The target is a calcium/calmodulin-dependent protein kinase II association-domain domain-containing protein from Gammaproteobacteria.

Target sequence: MTPENVIEKWADYFNAGDLEGITSLYHRDSTLLPTFLPKLLSSKEQISGYFVAAIEGKASIEVNVGQSIKKVISEDAYLMTGSYVFCLPSKGEEKYESWYSFLIDLSVDSPIRHHHSSRVPFDFDLSH

Starting antibody Fv, with heavy chain (HC) and light chain (LC) each numbered sequentially: VH: EVQLVESGGGLVQPGGSLRLSCAASGFKLKFYEMHWVRQAPGKGLEWVAAIYSLFDDIYYADSVKGRFTISADTSKNTAYLQMNSLRAEDTAVYYCSRSTFFISNDVWGQGTLVTVSS VL: DIQMTQSPSSLSASVGDRVTITCRASQDISYSLAWYQQKPGKAPKLLIYSSSTRQSGVPSRFSGSRSGTDFTLTISSLQPEDFATYYCQQTRSYPYTFGQGTKVEIK

The two are predicted to dock like this:
């Protein structure tokens, strides 16, 4: 399994609404800074609960992992950075370009050790 | 079937106490924000309190702070509202409801009447 | 606290009419607004969330829209079962305040 494949599986599970699949990718000690909730999620239960809500909201993701920047952290650990686009049907076809960082450890079955997802700060906002 | 059922309302004197219960079925309460919303006779809706058990987040309206305590027992799949130091203006039907950060309050109970009267 | 000013407080309309109810937020709430229908003696029922998303099972004659801090619930062709009171609620920040309500009566 490659770090690119981990992100591809993540996106596939997210788009399929597969709670068990997406949750299985997160290590039991993982952390998540999610795009749409102003909370640090620091347990697998909290991370699972976030995805319950996202799946009920029918959120989807578009990602091109080939444009990700890969940095080797250690023997089986990688930092993957890039951008993806969330689509929230609750906002009409509104799209939220977001930056991601995945800390991926391929030495374990649940390889995501940390995931940071944040909106590109474009709305910070220059048209004010 | 997804359902919320309130209980514990009744007649109480000013300064008295009541504990309301909100039993959830068909979903795990811990994954949802649970709310209490009240409606005085002939009046509009007023948000009272919320608890998000997953994060231990608790919030209150200013009108009830220090008098009311929201809690949840996730093992019994039940939320509670402990109401102390009750006043006549607390007279209302009390609803519980659930939400997530994506979906507003999509499930409501039938309500339980609290009457605070001498 | 964010104040929600709902108007009108009541209206009468005929079956088939287009009905519009508005809410104004006292500050920016982004899209974090819900609309509820409440019939006498019943709990509120969610119609619209995130300002424009229709809840499952809600008829397509109900729609919501946003312009800045102004939000609109529209019933495109009023039906007899739409006699009710309608509430908006902001869900941006605690306390999650409601508008005062709009009572819709069928002529």
């Amino acid at each position: 399994m490659t770090p690119e494949n981990v992100i591809e599986k993540w996106a596939d599970y997210f788009n399929a609404g597969d709670l068990e699949g997406i949750t299985s990718l997160y290590h039991r000690d993982s952390t998540l800074l999610p795009t749409f909730l102003p909370k640090l999620l620091s347990s697998k239960e909290q991370i699972s609960g976030y995805f319950v809500a996202a799946i009920e909201g029918k959120a989807s993701i578009e990602v091109n992992v080939g444009q990700s920047i890969k940095k080797v952290i250690s023997e089986d650990a990688y930092l993957m950075t890039g951008s993806y686009v969330f689509c929230l049907p609750s906002k009409g076809e509104e799209k939220y370009e977001s930056w991601y960082s995945f800390l991926i450890d391929l030495s374990v079955d649940s390889p995501i050790r940390h995931h940071h997802s944040s909106r590109v700060p474009f709305d910070f906002d220059l048209s004010h | 079937e997804v359902q919320l059922v309130e209980s514990g309302g009744g007649l109480v004197q000013p300064g008295g106490s009541l504990r309301l219960s909100c039993a959830a079925s068909g979903f795990k309460l811990k994954f949802y924000e649970m709310h209490w919303v009240r409606q005085a006779p002939g009046k509009g809706l007023e948000w009272v309190a919320a608890i998000y058990s997953l994060f231990d987040d608790i919030y209150y309206a200013d009108s009830v702070k220090g008098r009311f305590t929201i809690s949840a027992d996730t093992s019994k799949n039940t939320a509670y509202l402990q109401m102390n130091s009750l006043r006549a203006e607390d007279t209302a039907v009390y609803y519980c409801s659930r939400s997530t950060f994506f979906i507003s309050n999509d499930v409501w109970g039938q309500g339980t009447l609290v009457t605070v009267s001498s | 606290d964010i104040q929600m000013t709902q108007s009108p407080s009541s209206l009468s309309a005929s079956v088939g009419d287009r009905v519009t109810i508005t809410c104004r937020a006292s500050q920016d709430i982004s899209y974090s607004l819900a609309w509820y229908q409440q019939k006498p003696g019943k709990a509120p029922k969610l119609l619209i969330y995130s300002s424009s998303t229709r809840q499952s099972g809600v008829p397509s004659r109900f729609s919501g829209s946003r312009s800045g801090t102004d939000f609109t619930l529209t019933i495109s062709s009023l039906q007899p079962e739409d006699f009710a009171t309608y509430y908006c609620q902001q869900t941006r920040s605690y306390p999650y305040t409601f508008g005062q309500g709009t009572k819709v009566e069928i002529k």

All structures and binding effects described here were computed, and none was measured.

The first variant combined F to L at HC position 55 with D to V at HC position 57, both in CDR-H2. The phenylalanine lay against target L37, L41 and Q46, and the aspartate formed a salt bridge with target K39. Predicted binding was much weaker, and the antibody could not be placed reliably. Shrinking a hydrophobic contact while removing a charge pair probably cost the loop too much, though the two effects could not be separated.

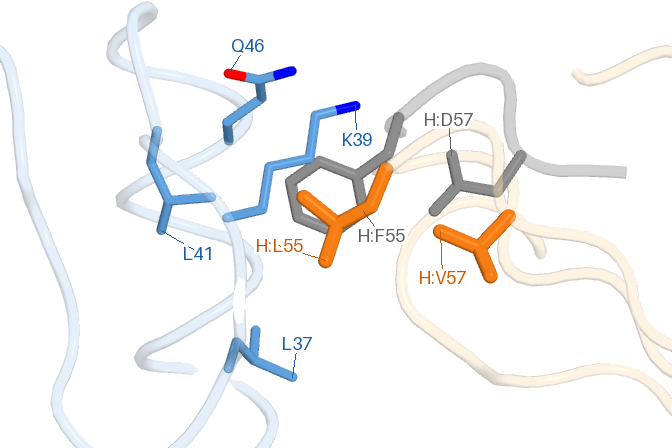
F to L at HC position 55 and D to V at HC position 57 near target L37, K39, L41 and Q46, with old side chains gray, new ones orange and target residues blue. Only one of the repeated predictions is pictured each time, with dashes for its possible hydrogen bonds; the text follows the consensus of the predictions, so the two can differ.

Next came L to N at HC position 54 in CDR-H2. The leucine touched target E45, Q46 and G49, and its backbone hydrogen-bonded to that glutamine. The calculation strongly disfavored the mutation and gave no dependable complex. In the starting design, the leucine's nonpolar contact may have helped seat the loop on the target helix.

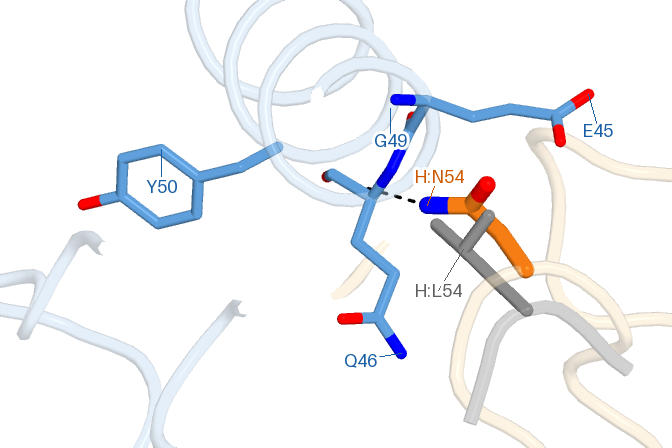
L to N at HC position 54, with target E45, Q46, G49 and Y50.

In CDR-H1, Y to N at HC position 32 replaced a tyrosine that rested on target E56 and hydrogen-bonded to it. Predicted binding was reduced, and the binding mode became uncertain. Asparagine can also form hydrogen bonds, but it probably lacked the ring's reach and surface.

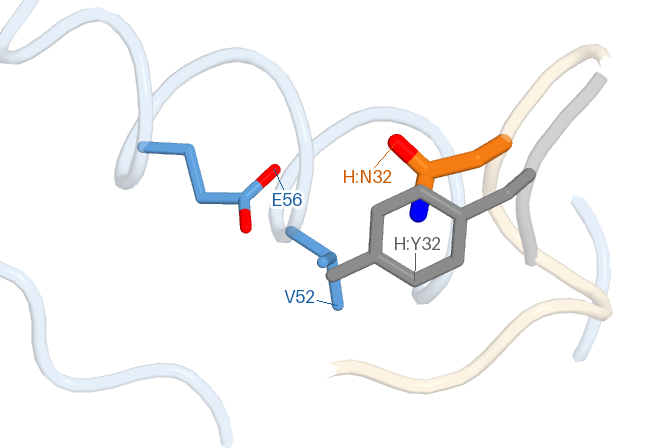
Y to N at HC position 32, beside target V52 and E56.

Another variant paired F to N at HC position 31 in CDR-H1 with Y to H at LC position 31 in CDR-L1. The phenylalanine covered target G49, while the tyrosine only grazed target K91. Predicted binding was essentially unchanged, so neither mutation was kept. The asparagine met target V52 and the histidine brushed target E94, suggesting an even exchange of modest contacts.

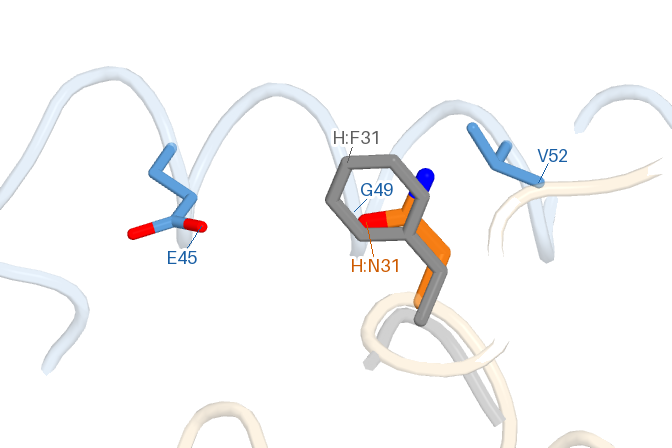
F to N at HC position 31, near target E45, G49 and V52.

D to R at HC position 57 was tried with T to H at HC position 100 in CDR-H3. The aspartate paired with target K39, and the threonine sat against target A53. Together they were predicted to be very damaging, and no trustworthy arrangement emerged. Arginine may have been repelled by the lysine, or histidine may have been too bulky so close to the helix.

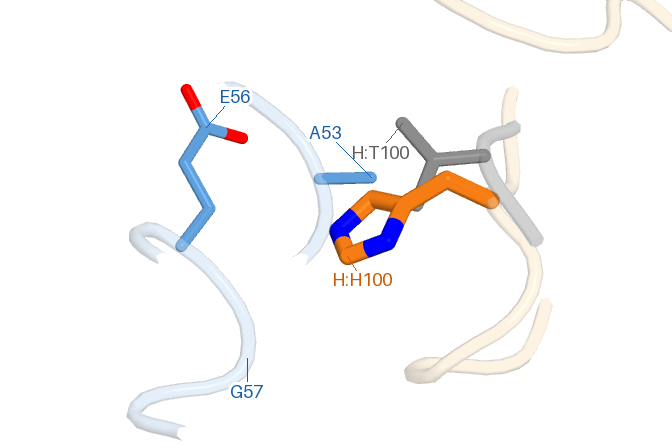
T to H at HC position 100, with target A53, E56 and G57.

D to N at HC position 57 then accompanied Y to R at LC position 31, altering the partner of target K39 and the tyrosine that skimmed target K91. The pair was predicted to be tolerated, without clear gain, and was not retained. HC N57 held no stable contact, but LC R31 formed a salt bridge with target E94, and LC T53 gained a hydrogen bond to the backbone of target G92. Either the original salt bridge was dispensable or these additions made up for it.

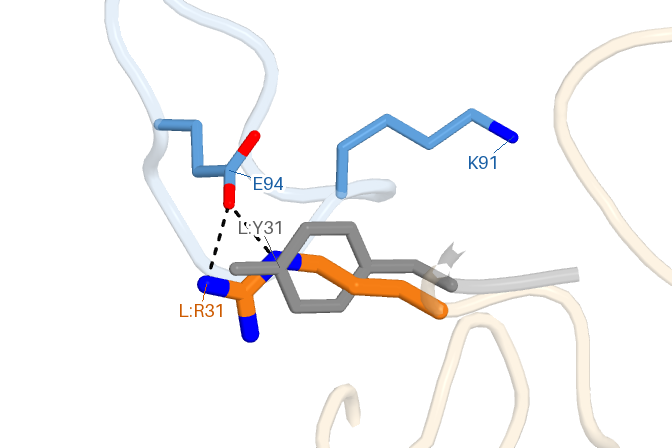
Y to R at LC position 31, beside target K91 and E94.

Y to N at LC position 31 was tested alone, again replacing the ring at the edge of target K91. Predicted binding was improved, and this variant became the working design. The asparagine made no persistent contact with the target, so the contacts did not explain the gain.

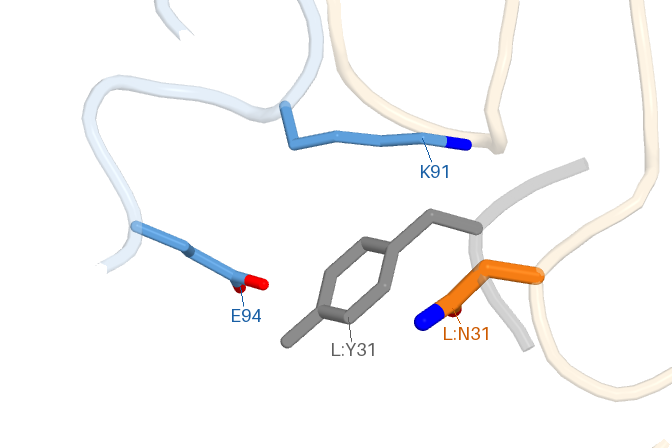
Y to N at LC position 31, with target K91 and E94.

Onto that background went K to L at HC position 30 and F to Y at HC position 31 in CDR-H1, plus T to V at LC position 53 in CDR-L2. The lysine formed a salt bridge with target E45, the phenylalanine by then touched target G49 and V52, and the threonine hydrogen-bonded to the backbone of target S90. The set was predicted to strengthen binding, and all three were carried forward. HC L30 only brushed target E45, while HC Y31 spread over target S48, G49 and V52. LC V53 lay against target S90 and K91, and LC S50 picked up a hydrogen bond to the target S90 backbone. Broader packing may have outweighed the lost charge pair, although no single mutation could be credited.

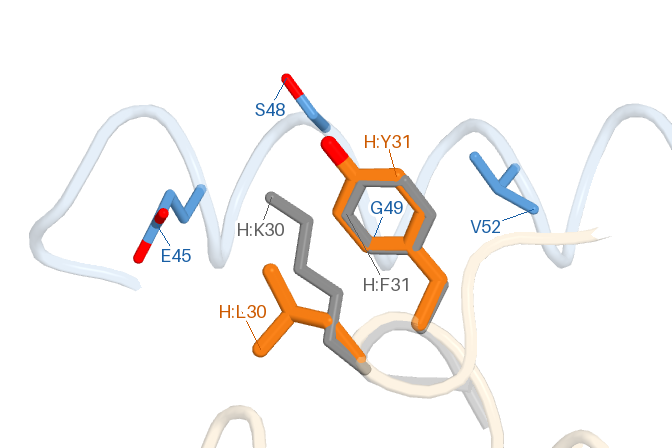
F to Y at HC position 31 and K to L at HC position 30, near target E45, S48, G49 and V52.

L to N at HC position 54 returned, now with S to P at HC position 104 in CDR-H3. The leucine still touched target E45, Q46 and G49, whereas the serine had no regular partner on the target. This combination was favored by the calculation and entered the working design. HC N54 kept the backbone hydrogen bond to target Q46 and added a bond to the backbone of target E45, a residue against which HC L30 and HC Y31 also settled. The proline made no lasting contact but may have stiffened its loop. Since the same asparagine had been strongly disfavored in the starting design, the proline or the intervening mutations probably made the difference.

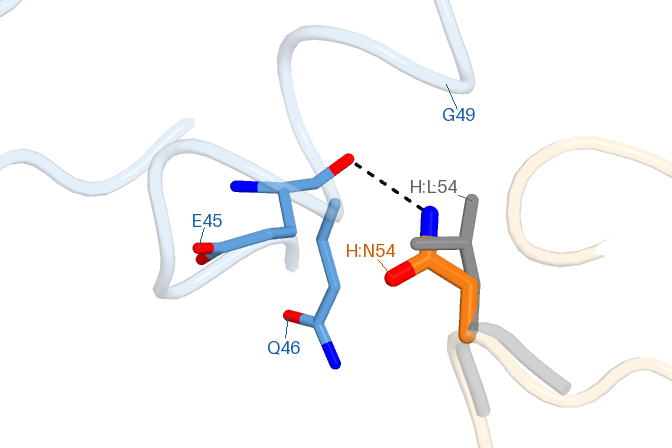
L to N at HC position 54, beside target E45, Q46 and G49.

The next variant joined N to S at HC position 54 with F to L at HC position 102 in CDR-H3. The asparagine hydrogen-bonded to target E45 and Q46, and the phenylalanine contacted target F36, A53, A54, L88 and S90. Predicted binding was stronger, and both mutations were kept. Each smaller residue made only glancing contacts, but HC F55 gained target G49 and Y50, and HC T100 reached target E56, while HC Y31 lost target E45. Removing bulk may have let neighboring residues sit closer to the helix.

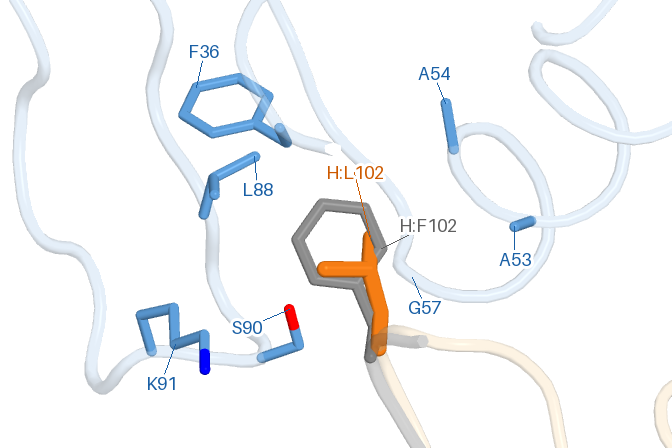
F to L at HC position 102, with target F36, A53, A54, G57, L88, S90 and K91.

Y to L at HC position 31 was combined with two CDR-H3 mutations, R to Y at HC position 98 and I to L at HC position 103. The tyrosine covered target S48, G49 and V52, the arginine formed a salt bridge with target E56, and the isoleucine touched target G57. These were predicted to weaken binding and were dropped. HC L31 preserved the tyrosine's contacts and HC L103 touched target E56 and G57, but HC Y98 found no steady partner. The lost salt bridge was the likeliest cause, though it was not tested alone.

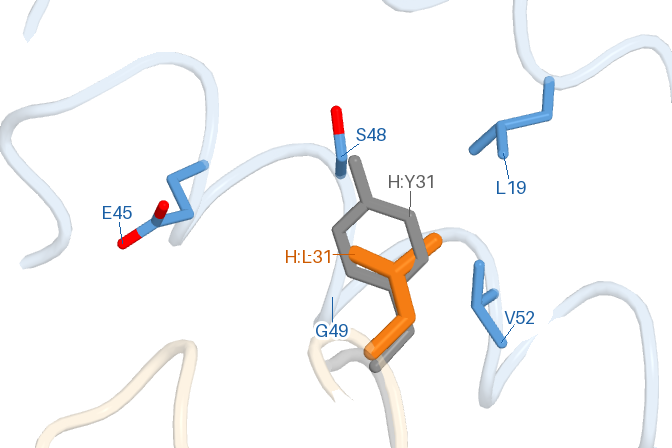
Y to L at HC position 31, near target L19, E45, S48, G49 and V52.

Three aromatic residues then changed together: Y to R at HC position 31, Y to F at HC position 32 and F to L at HC position 55. The first lay across target S48, G49 and V52, and the second touched target V52 and hydrogen-bonded to target E56. The third nestled among target L37, K39, L41, Q46, G49 and Y50. Predicted binding was sharply reduced, leaving no credible complex to inspect. Both variants carrying HC L55 had fared badly, hinting that the ring mattered, but the missing hydroxyl or the new arginine could also have contributed.

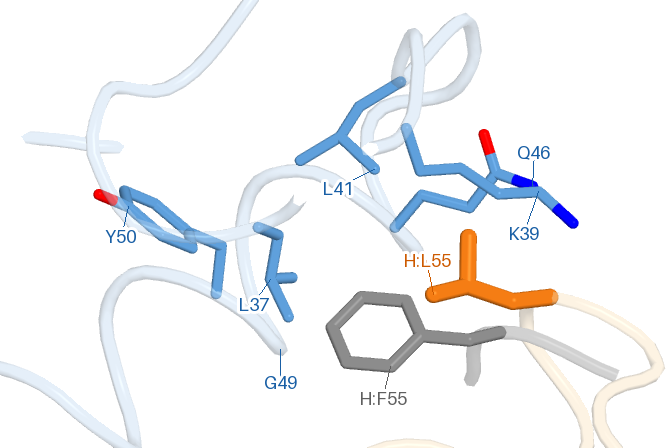
F to L at HC position 55, among target L37, K39, L41, Q46, G49 and Y50.

T to N at HC position 100 came with S to G at LC position 50 in CDR-L2. The threonine contacted target A53 and E56, and the serine hydrogen-bonded to the backbone of target S90. The calculation heavily disfavored the pair. Asparagine retained only target A53, and glycine, lacking a hydroxyl, merely skimmed target S90. The antibody had probably loosened its hold on the helix and the loop at once.

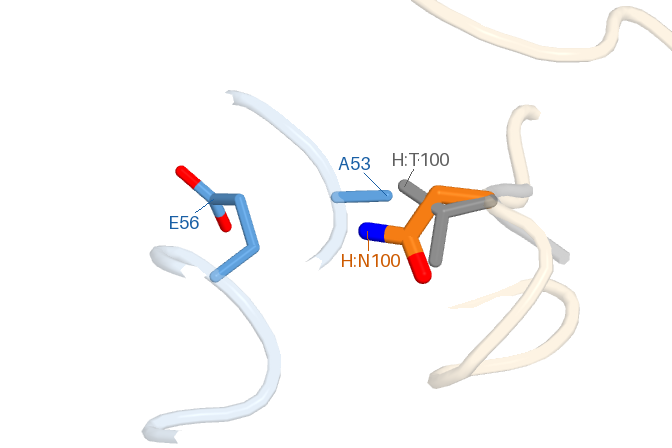
T to N at HC position 100, beside target A53 and E56.

Within CDR-H3, F to I at HC position 101 was paired with L to H at HC position 102. The phenylalanine lay against target F36, L37, Y50 and A53, while the leucine lightly touched target A53, A54, G57, S90 and K91. Predicted binding was far weaker than for the working design, with no well-defined placement. Isoleucine may have filled the hydrophobic patch poorly, and the more polar histidine may have compounded the loss.

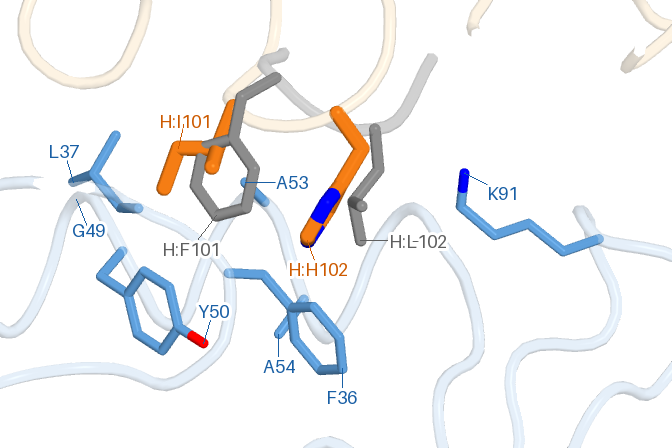
F to I at HC position 101 and L to H at HC position 102, with target F36, L37, G49, Y50, A53, A54 and K91.

Y to R at HC position 32 was tested with S to D at LC position 50. The tyrosine rested on target V52 and E56, hydrogen-bonding to the latter, and the serine bonded to the target S90 backbone. The variant was predicted to be highly damaging. Both new residues nevertheless formed salt bridges, HC R32 with target E56 and LC D50 with target K91, while HC T100 lost its contact with target E56. Charged groups are costly to strip of water, and these pairs probably did not repay the lost packing and hydrogen bonds.

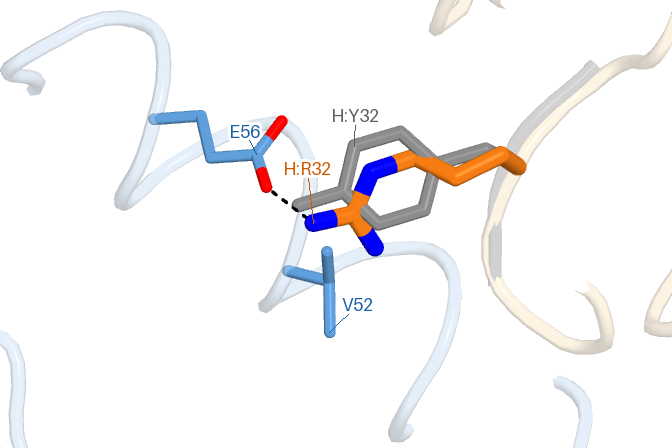
Y to R at HC position 32, near target V52 and E56.

A further variant carried Y to H at HC position 31, T to I at HC position 100 and V to S at LC position 53. The tyrosine spanned target S48, G49 and V52, the threonine met target A53 and E56, and the valine leaned on target K91. The mutations were predicted to weaken binding greatly, and the modelled complex was too uncertain to assign contacts. Isoleucine may have crowded the helix, while the other two replacements offered less nonpolar surface.

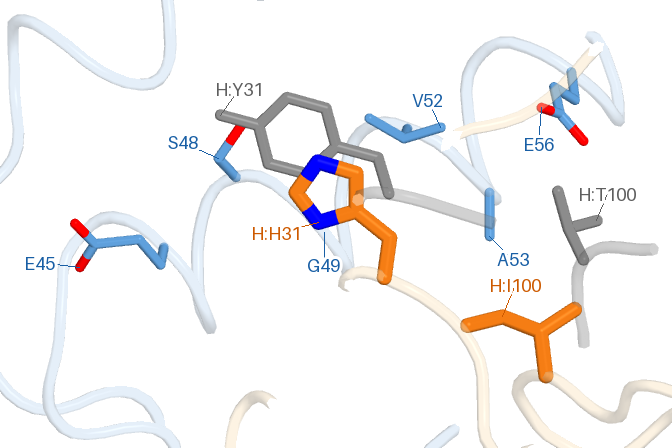
Y to H at HC position 31 and T to I at HC position 100, with target E45, S48, G49, V52, A53 and E56.

The best design overall was the working design that had acquired HC S54 and HC L102. It also carried HC L30, HC Y31, HC P104, LC N31 and LC V53. Its interface was modelled with confidence, and its predicted binding was much stronger than that of the starting antibody.

Final sequence: VH: EVQLVESGGGLVQPGGSLRLSCAASGFKLLYYEMHWVRQAPGKGLEWVAAIYSSFDDIYYADSVKGRFTISADTSKNTAYLQMNSLRAEDTAVYYCSRSTFLIPNDVWGQGTLVTVSS VL: DIQMTQSPSSLSASVGDRVTITCRASQDISNSLAWYQQKPGKAPKLLIYSSSVRQSGVPSRFSGSRSGTDFTLTISSLQPEDFATYYCQQTRSYPYTFGQGTKVEIK

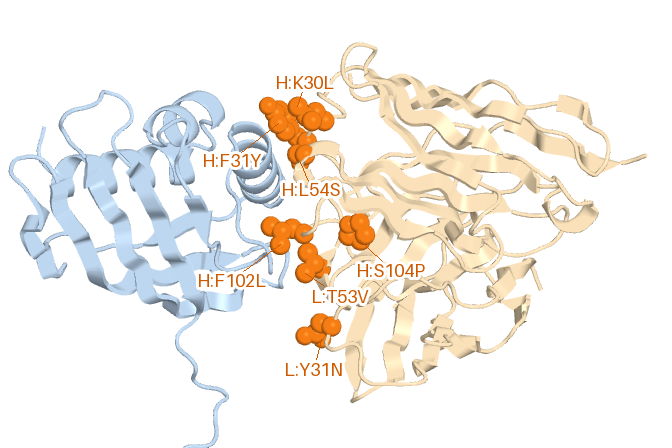
The whole final complex, with the target pale blue, the binder pale orange and side chains that differ from the start as orange spheres.

Taken together, the predictions favored aromatic side chains on and beside the target's helical stretch from E45 to G57. HC F55 and HC F101 covered the hydrophobic surface around target L37 and Y50, HC Y31 lay over target G49 and V52, and HC Y32 offered target E56 both a ring and a hydrogen bond. Around them, the preferred design kept a positive HC R98 for target E56, a compact HC T100 against target A53, and an LC S50 hydroxyl and nonpolar LC V53 for target S90 and K91. HC D57 paired with target K39, although asparagine was tolerated there in one combination.

Smaller residues were favored at LC position 31 and, in the later background, at HC positions 54 and 102. The calculations argued against variants that removed the rings at HC positions 32, 55 or 101, enlarged HC T100, or traded packing and hydrogen bonds for new salt bridges. Most of these preferences came from combined mutations, so they described sets of residues more securely than any one position.